Swaps in a nanobody against the protein component of ribonuclease P

The target, the ribonuclease P protein component from an unclassified Oleiphilus: MTETSDKTFPKSIRLLNAKDYSEVFSSVDIKISTQFFLCLARKRHDTNPRLGIIVAKKNVRLAVNRNRVKRLLRESFRHHKQDIPSYDIVLLAKHSSNQAEAEKISKELQYVWRKLKQKAKS

The starting binder, a nanobody of 118 residues: QVQLQESGGGLVQAGGSLRLSCAASGSIGIILDEGWYRQAPGKEREFVAAITIGGPPDYADSVKGRFTISRDNAKNTVYLQMNSLKPEDTAVYYCAVSAFGEYLMDYWGQGTQVTVSS

The two are predicted to dock like this:
Amino acid sequence: MTETSDKTFPKSIRLLNAKDYSEVFSSVDIKISTQFFLCLARKRHDTNPRLGIIVAKKNVRLAVNRNRVKRLLRESFRHHKQDIPSYDIVLLAKHSSNQAEAEKISKELQYVWRKLKQKAKS
Amino acid sequence: QVQLQESGGGLVQAGGSLRLSCAASGSIGIILDEGWYRQAPGKEREFVAAITIGGPPDYADSVKGRFTISRDNAKNTVYLQMNSLKPEDTAVYYCAVSAFGEYLMDYWGQGTQVTVSS
Repeated sequence: MTETSDKTFPKSIRLLNAKDYSEVFSSVDIKISTQFFLCLARKRHDTNPRLGIIVAKKNVRLAVNRNRVKRLLRESFRHHKQDIPSYDIVLLAKHSSNQAEAEKISKELQYVWRKLKQKAKS
Repeated sequence: QVQLQESGGGLVQAGGSLRLSCAASGSIGIILDEGWYRQAPGKEREFVAAITIGGPPDYADSVKGRFTISRDNAKNTVYLQMNSLKPEDTAVYYCAVSAFGEYLMDYWGQGTQVTVSS
């Protein structure tokens, strides 16, 4: 019963390797900067959006806090996926996310998804 | 491997200015986040300033308006211009970089001493 631990965040909606991340970094179509996050997005041609998460140890020192930030990001992405345009998306956590309240993080992520949808239509 | 080399520290009187430099060398991936931290004797290391790839600079409240972080991409160097220095700015200043190659790596410099006399 545990071999499917990725059911809510399957590989089809994740950036999987260094090349996936590097391609976003090399050609950013949309950039959104907030208090807690930098969102870099590159247009995809045919499928659902994908998410890559970067939480550097120098920005979020304790592993429990890094895992908390990652969980909040994955949940927000999964919850809003139907409204997120087909982009490869990197979310980079800034140092300010380290002690941010979960409610504030979640509200800011809703803003990020809304802004991404708006910019994708332009 | 990335090597970070800090310079520009020293002794300065209150109200003075210093510019710190951090030059990155070696096989660095994509620099995602670079910044400055400081540690005074007997205190924890604290955030000073950072600049993320493609984003605006960010500053600790205690240095806003006095310090400016900037980058020279041609020299692969980040700078911290410190103006209106105060004795409480006295610390060892560390350059820190997060870079993405095959995976995410954090790099730290050895530190440079800044001493502000009253």

The site on the target combines a largely hydrophobic patch (Ala18, Tyr21, Phe25, Leu38, Ile54 and Leu92) with a positively charged loop (Ala56, Lys57, Lys58 and Asn59). The nanobody meets it with its binding loops, CDR1, CDR2 and CDR3, and part of its framework. Numbering is sequential along each chain and follows no antibody scheme. Below, target residues are called so, and all others are the binder's.

Every structure and every change in binding here comes from computation, not measurement. Each trial alters the running best, initially the starting design, and is compared with it.

With isoleucine in place of both Leu32 and Asp58, would the binder lose grip on the target?

Prediction: Yes, its grip would loosen greatly. In CDR1, Leu32 rests against target Phe25, Ile54 and Leu92, and isoleucine misses the last of these. In CDR2, Asp58 has no steady partner, whereas Ile58 meets target Lys94. Framework Glu44 also gains a salt bridge to target Arg61. These shifts do not readily explain so large a drop.

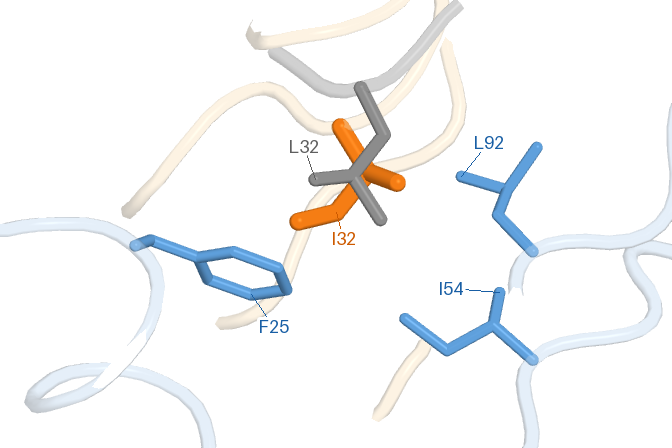
Isoleucine (orange) in place of Leu32 (gray), with target Phe25, Ile54 and Leu92 (blue). The close-ups each come from a single predicted structure, whose polar contacts are dashed; the description keeps to bonds found in a majority of the models.

If the running best acquires leucine in place of Ile53 and arginine in place of Phe100, which direction would binding move?

Prediction: Far downward, most likely. Ile53 in CDR2 only grazes target Leu38 and Leu40, but Phe100 in CDR3 lies against target Ala18, Tyr21 and Phe25. The variant cannot be placed on the target with confidence, perhaps because a charged arginine suits that hydrophobic patch poorly.

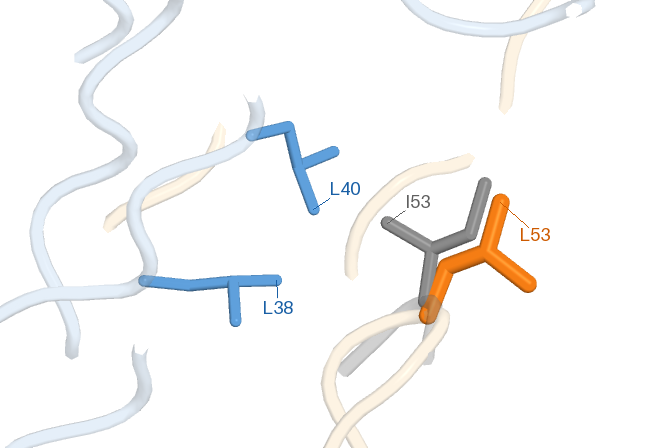
Leucine in place of Ile53, laid onto the earlier design's pose beside target Leu38 and Leu40.

What is the expected affinity change with proline in place of Val97, isoleucine in place of Leu104 and glutamate in place of Asp106?

Prediction: A large decrease. Before these CDR3 swaps, Val97 brushes target Lys58, Leu104 sits on target Ile54 and Ala56, and Asp106 hydrogen-bonds to the backbone of target Lys57 and Lys58. Afterward no reliable complex emerges. Proline restricts the backbone and may distort the base of CDR3.

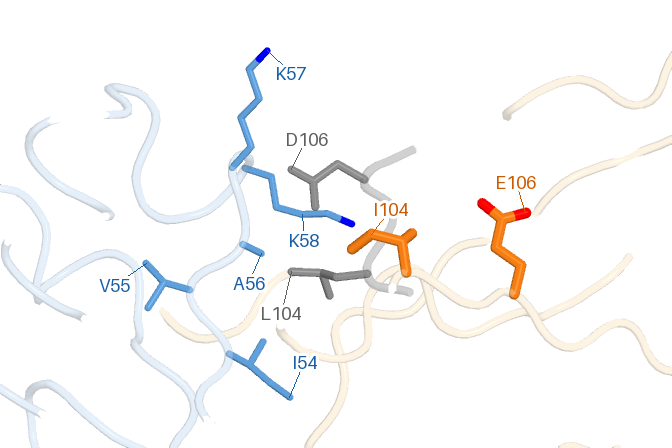
Isoleucine in place of Leu104 and glutamate in place of Asp106, with target Ile54 through Lys58.

What is the call on isoleucine in place of Asp58 and alanine in place of Phe100: keep, cut, or indifferent?

Prediction: Cut; modelled binding worsens sharply. How the variant would sit is uncertain. Alanine's methyl group probably cannot cover target Ala18, Tyr21 and Phe25 as the ring does, though losing Asp58 may also matter.

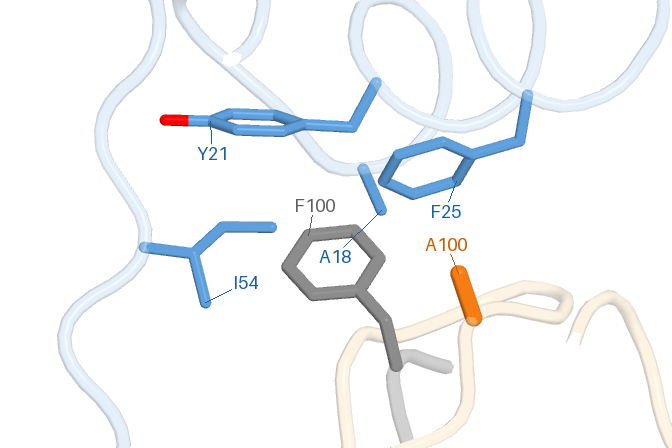
Alanine in place of Phe100, with target Ala18, Tyr21, Phe25 and Ile54.

If a variant were made with arginine in place of Gly55 and asparagine in place of Asp58, would it lose grip?

Prediction: Yes, its grip would be much looser. Gly55 only skims target Lys31 and Asp58 holds nothing steadily, yet the variant has no convincing fit. Direct contacts do not explain this, and the swaps may instead disturb the shape of CDR2.

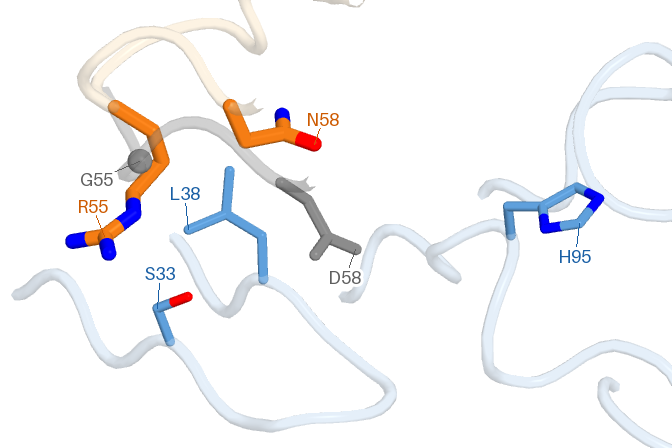
Arginine in place of Gly55 and asparagine in place of Asp58, with target Ser33, Leu38 and His95.

Given leucine in place of Gly54 and glutamate in place of Asp106, which way would binding move?

Prediction: Downward, most likely. Leu54 in CDR2 keeps glycine's backbone hydrogen bond to target Lys31 and reaches target Val28. Glu106 keeps the bonds to the target loop while its packing shifts from target Lys57 and Lys58 to target Ala56 and Lys57. Framework Tyr37 now leans on target Lys58. Nothing here clearly accounts for the decline.

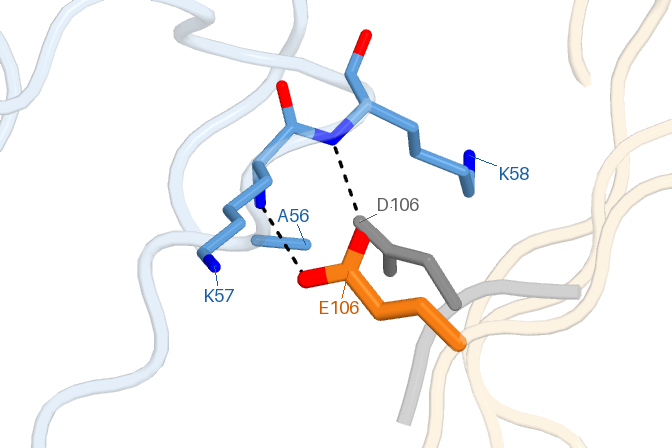
Glutamate in place of Asp106, with target Ala56, Lys57 and Lys58.

What affinity change is expected from serine in place of Val97 and proline in place of Phe100?

Prediction: A large decrease. Val97 has little contact to lose, but the ring lying on target Ala18, Tyr21 and Phe25 is gone, and no dependable binding arrangement appears. Proline may both uncover the patch and bend CDR3.

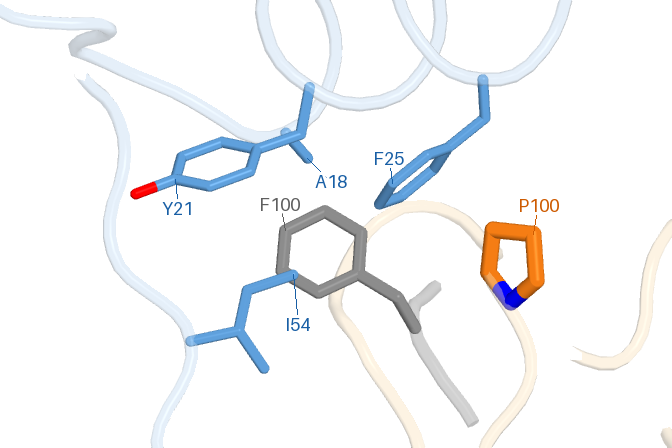
Proline in place of Phe100, with target Ala18, Tyr21, Phe25 and Ile54.

Leucine in place of Ile53 and phenylalanine in place of Leu104: keep, cut, or indifferent?

Prediction: Indifferent; computed binding is about flat, and neither swap is carried forward. Position 53 stays at the margin, and Phe104 covers target Ile54 and Ala56 as leucine does. Thr52 gains target Leu38, while Leu32 loses target Ile54 and Ser98 loses target Lys58. The larger ring appears tolerated.

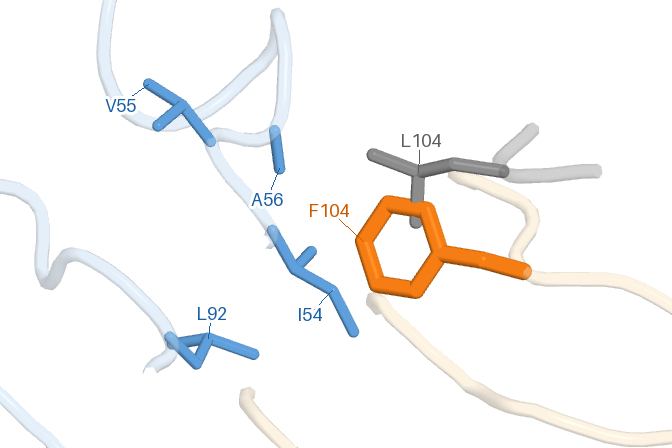
Phenylalanine in place of Leu104, with target Ile54, Val55, Ala56 and Leu92.

Would the binder lose grip with aspartate in place of Gly54 and isoleucine in place of Asp106?

Prediction: Yes, its grip would loosen severely. The variant finds no trustworthy position. Isoleucine's side chain cannot accept the hydrogen bonds that Asp106 takes from the backbone of target Lys57 and Lys58, a plausible cause, though the swap beside target Lys31 may contribute.

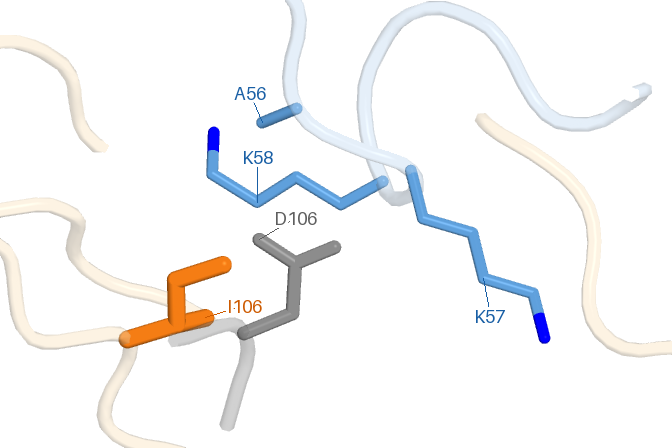
Isoleucine in place of Asp106, with target Ala56, Lys57 and Lys58.

If the running best takes aspartate in place of Ser98, tryptophan in place of Phe100 and glutamine in place of Gly101, where would binding go?

Prediction: Steeply downward, most likely. Ser98 sits against target Lys58, Phe100 covers the hydrophobic patch, and Gly101 just reaches target Ala18. Every replacement is larger, so CDR3 may be crowded, but the complex is too uncertain to show it.

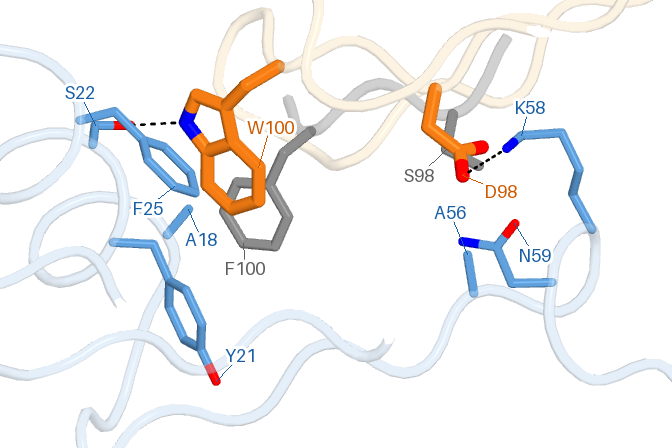
Tryptophan in place of Phe100 and aspartate in place of Ser98, with target residues including Tyr21, Phe25 and Lys58.

What is the expected affinity change with threonine in place of Asp58, isoleucine in place of Leu104 and glutamate in place of Asp106?

Prediction: A large decrease. Ile104 holds target Ile54 but gives up target Ala56, which Glu106 picks up while keeping the backbone hydrogen bonds. Position 58 still has no steady partner. These small shifts explain little, but every variant lacking Asp58 fares badly, suggesting an indirect role for it.

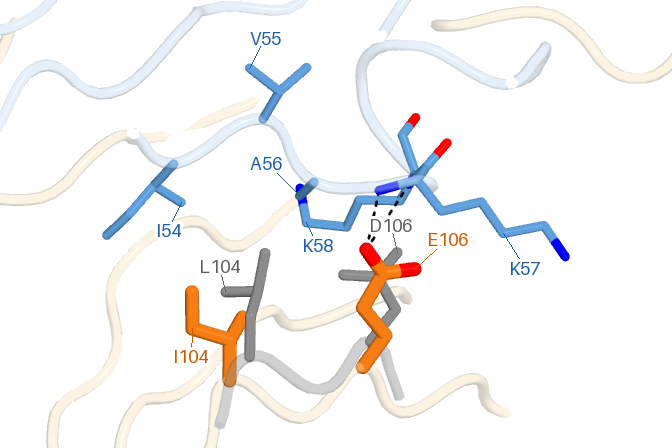
Glutamate in place of Asp106 and isoleucine in place of Leu104, with target Ile54 through Lys58.

What is the call on histidine in place of Leu32, alanine in place of Ser98 and phenylalanine in place of Asp106?

Prediction: Cut; modelled binding is far worse. No credible complex forms. Histidine brings polarity to where leucine meets target Phe25, Ile54 and Leu92, alanine drops a hydroxyl beside target Lys58, and phenylalanine cannot reproduce aspartate's hydrogen bonds. Any of these could contribute.

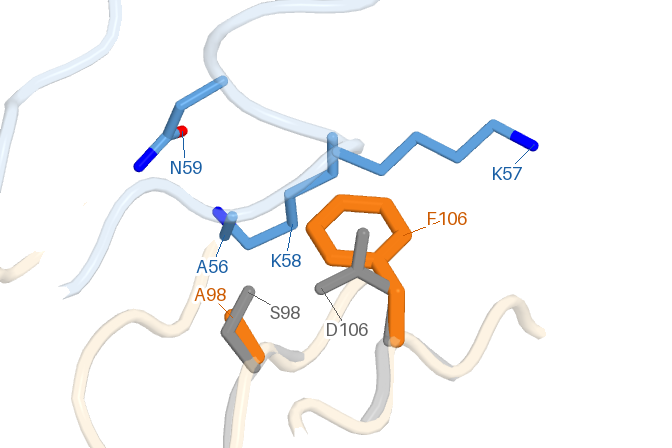
Phenylalanine in place of Asp106 and alanine in place of Ser98, laid onto the earlier design's pose beside target Ala56 through Asn59.

With serine in place of Ile30 and tryptophan in place of Ser98, would the binder lose grip?

Prediction: Yes, it would lose a great deal. Ile30 in CDR1 lies against target Ser22 and Phe25, and Ser98 against target Lys58. The variant's placement is unresolved, but serine may cover too little, and tryptophan may be too bulky beside the target loop.

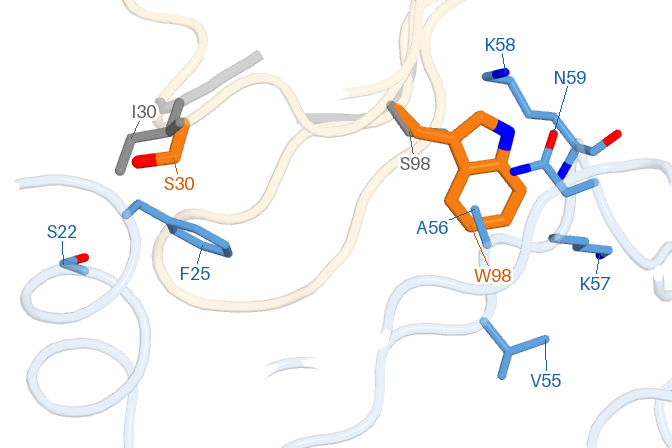
Tryptophan in place of Ser98 and serine in place of Ile30, laid onto the earlier design's pose near target Ser22, Phe25 and Lys58.

Which direction would binding move with proline in place of Thr52, threonine in place of Ala96 and phenylalanine in place of Asp106?

Prediction: Far downward, most likely. Thr52 in CDR2 contacts target Leu92, and Ala96 in CDR3 grazes target Lys58. No clear bound position emerges, as with the other hydrophobic replacements of Asp106, which again suggests that its hydrogen bonds matter.

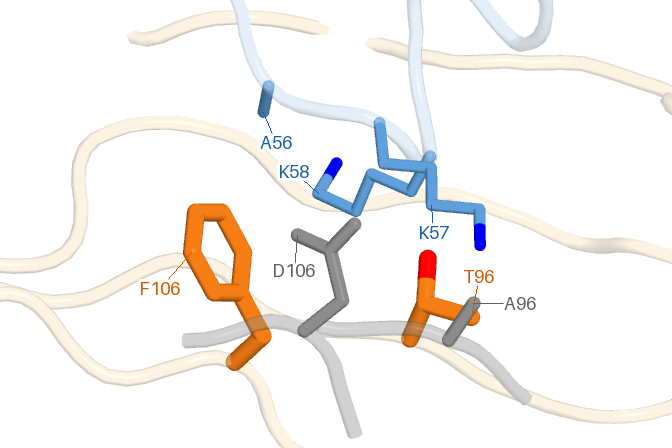
Phenylalanine in place of Asp106 and threonine in place of Ala96, with target Ala56, Lys57 and Lys58.

What affinity change is expected from aspartate in place of Glu102 and isoleucine in place of both Leu104 and Met105?

Prediction: None to speak of, so the starting design remains the running best. Position 102 still skims target Ala18, position 104 still rests on target Ile54 and Ala56, and position 105 stays without a steady partner. These CDR3 swaps preserve both chemical character and contacts.

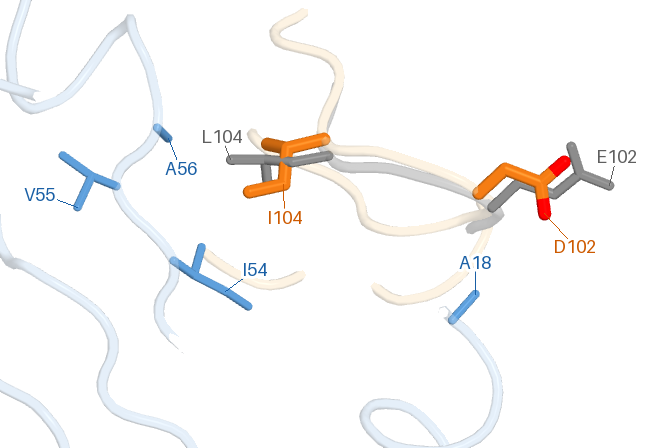
Isoleucine in place of Leu104 and aspartate in place of Glu102, with target Ala18, Ile54, Val55 and Ala56.

Arginine in place of Ile30 and leucine in place of Thr52: keep, cut, or indifferent?

Prediction: Keep; computed binding improves, and this variant becomes the running best. Arg30 lets go of target Ser22 but stays on target Phe25. Leu52 trades threonine's contact with target Leu92 for target Leu38 and Lys94. A longer, nonpolar side chain may suit that surface better, though neither swap is tested alone.

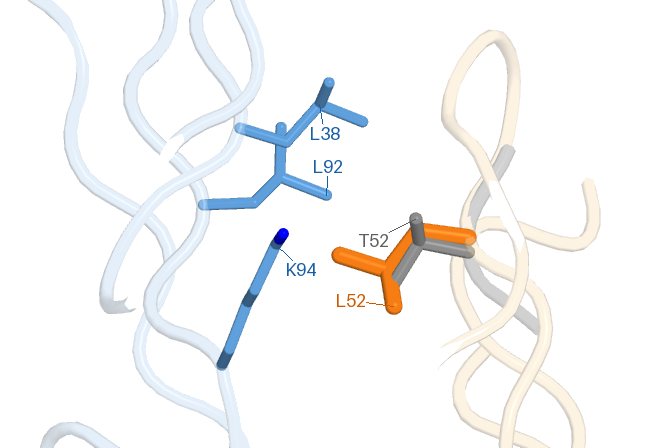
Leucine in place of Thr52, with target Leu38, Leu92 and Lys94.

Would this running best lose grip with valine in place of Ser98, leucine in place of Phe100 and glutamate in place of Asp106?

Prediction: No, its grip would tighten, and all three swaps are carried forward. Val98 keeps target Lys58 and adds target Ala56. Leu100 covers target Ala18 and Phe25, though no longer target Tyr21. Glu106 retains the backbone hydrogen bonds and lies against target Lys57 and Lys58, where Asp106 by now rests only against the latter.

Tyr37 and Ala96 also settle against target Lys58, while Leu32, Leu52 and Leu104 lose target Leu92, Lys94 and Ala56 respectively. A closer fit around the target loop may outweigh those losses. Glu106 also appears in losing variants, so the credit belongs to the combination.

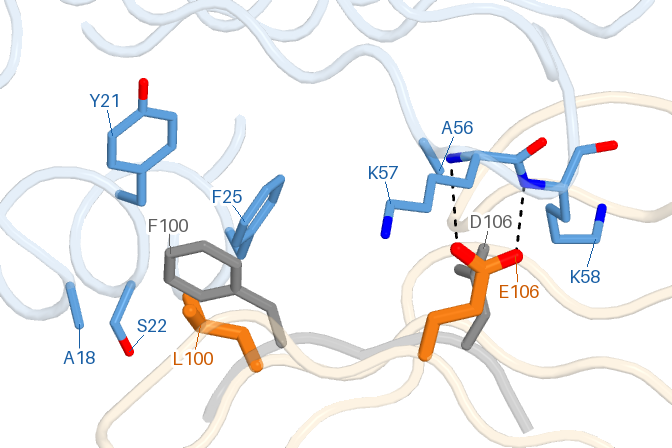
Leucine in place of Phe100 and glutamate in place of Asp106, with target residues including Ala18, Phe25, Lys57 and Lys58.

If the running best acquires asparagine in place of Arg30 and phenylalanine in place of Leu52, which way would binding move?

Prediction: Downward, most likely, so neither swap is kept. Asn30 stays on target Phe25 and adds a hydrogen bond to target Ser22. Phe52 keeps target Leu38 and adds target Leu92 and Lys94, and Leu32 regains target Leu92. The richer contacts leave the decline unexplained.

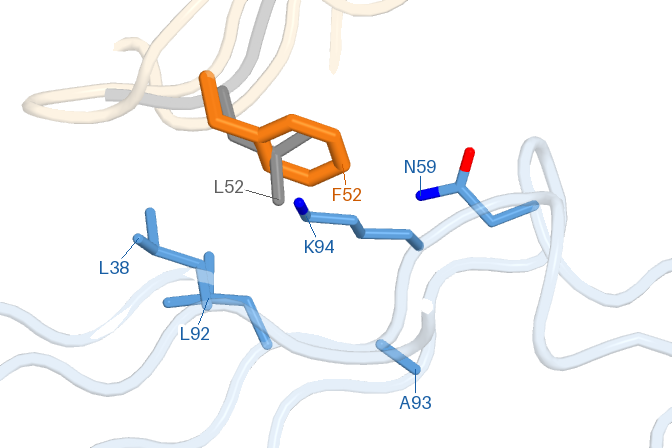
Phenylalanine in place of Leu52, with target residues including Leu38, Leu92 and Lys94.

What is the expected affinity change with lysine in place of Arg30 and phenylalanine in place of Leu32?

Prediction: A large decrease, and the running best stands. Lys30 scarcely reaches target Phe25, on which arginine rests. Phe32 extends beyond leucine's contact with target Phe25 to target Ile54 and Leu92. Tyr37 gains a hydrogen bond to target Lys58, while Val98 loses target Ala56. The ring may displace its neighbours, or lysine may be a poor substitute for arginine's flat end group.

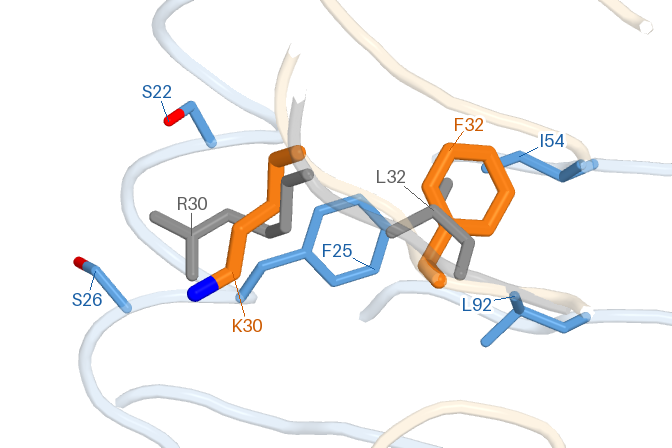
Phenylalanine in place of Leu32 and lysine in place of Arg30, with target residues including Phe25, Ile54 and Leu92.

The overall best carries Arg30, Leu52, Val98, Leu100 and Glu106, and is predicted to bind far better than the start, through a confidently modelled interface: QVQLQESGGGLVQAGGSLRLSCAASGSIGRILDEGWYRQAPGKEREFVAAILIGGPPDYADSVKGRFTISRDNAKNTVYLQMNSLKPEDTAVYYCAVVALGEYLMEYWGQGTQVTVSS

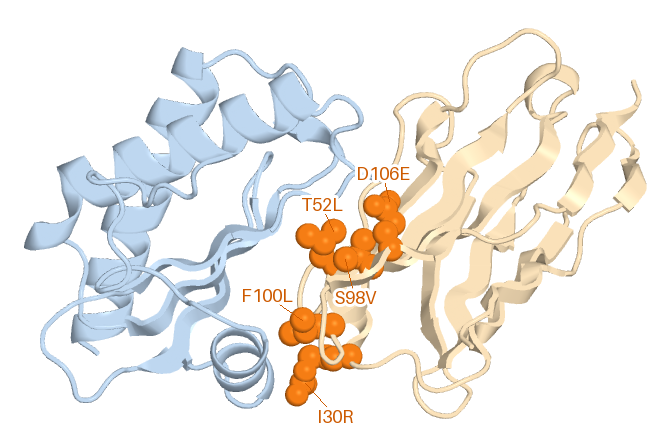
The final complex, with the target pale blue, the binder pale orange and the side chains that differ from the start as orange spheres.

The predictions favor a binder that surrounds target Lys58. Asp33 forms a salt bridge to it and a hydrogen bond to target Asn59, Tyr37 bonds to its backbone, and Ala96, Val98 and Trp108 enclose it. Position 106 suits aspartate or glutamate, which bond to the target loop's backbone, and position 98 suits a compact, uncharged side chain.

On the hydrophobic patch, they favor mostly medium-sized nonpolar side chains. Leu32, Ile53 and Leu100 join Arg30 around target Phe25, Leu52 meets target Leu38, and Leu104 covers target Ile54, where isoleucine or phenylalanine also seems acceptable. Nearby, Phe47 rests on target His95, Pro56 meets target Ser33, and Gly54 makes a backbone hydrogen bond to target Lys31.

Since swaps always come in groups, the cautions are inferences. The predictions disfavor replacing Leu32 or Asp58, hydrophobic residues at 106, tryptophan at 98 or 100, arginine or alanine at 100, and new prolines in CDR2 or CDR3. They favor side chains matched in size and chemistry to the site over simply adding contacts.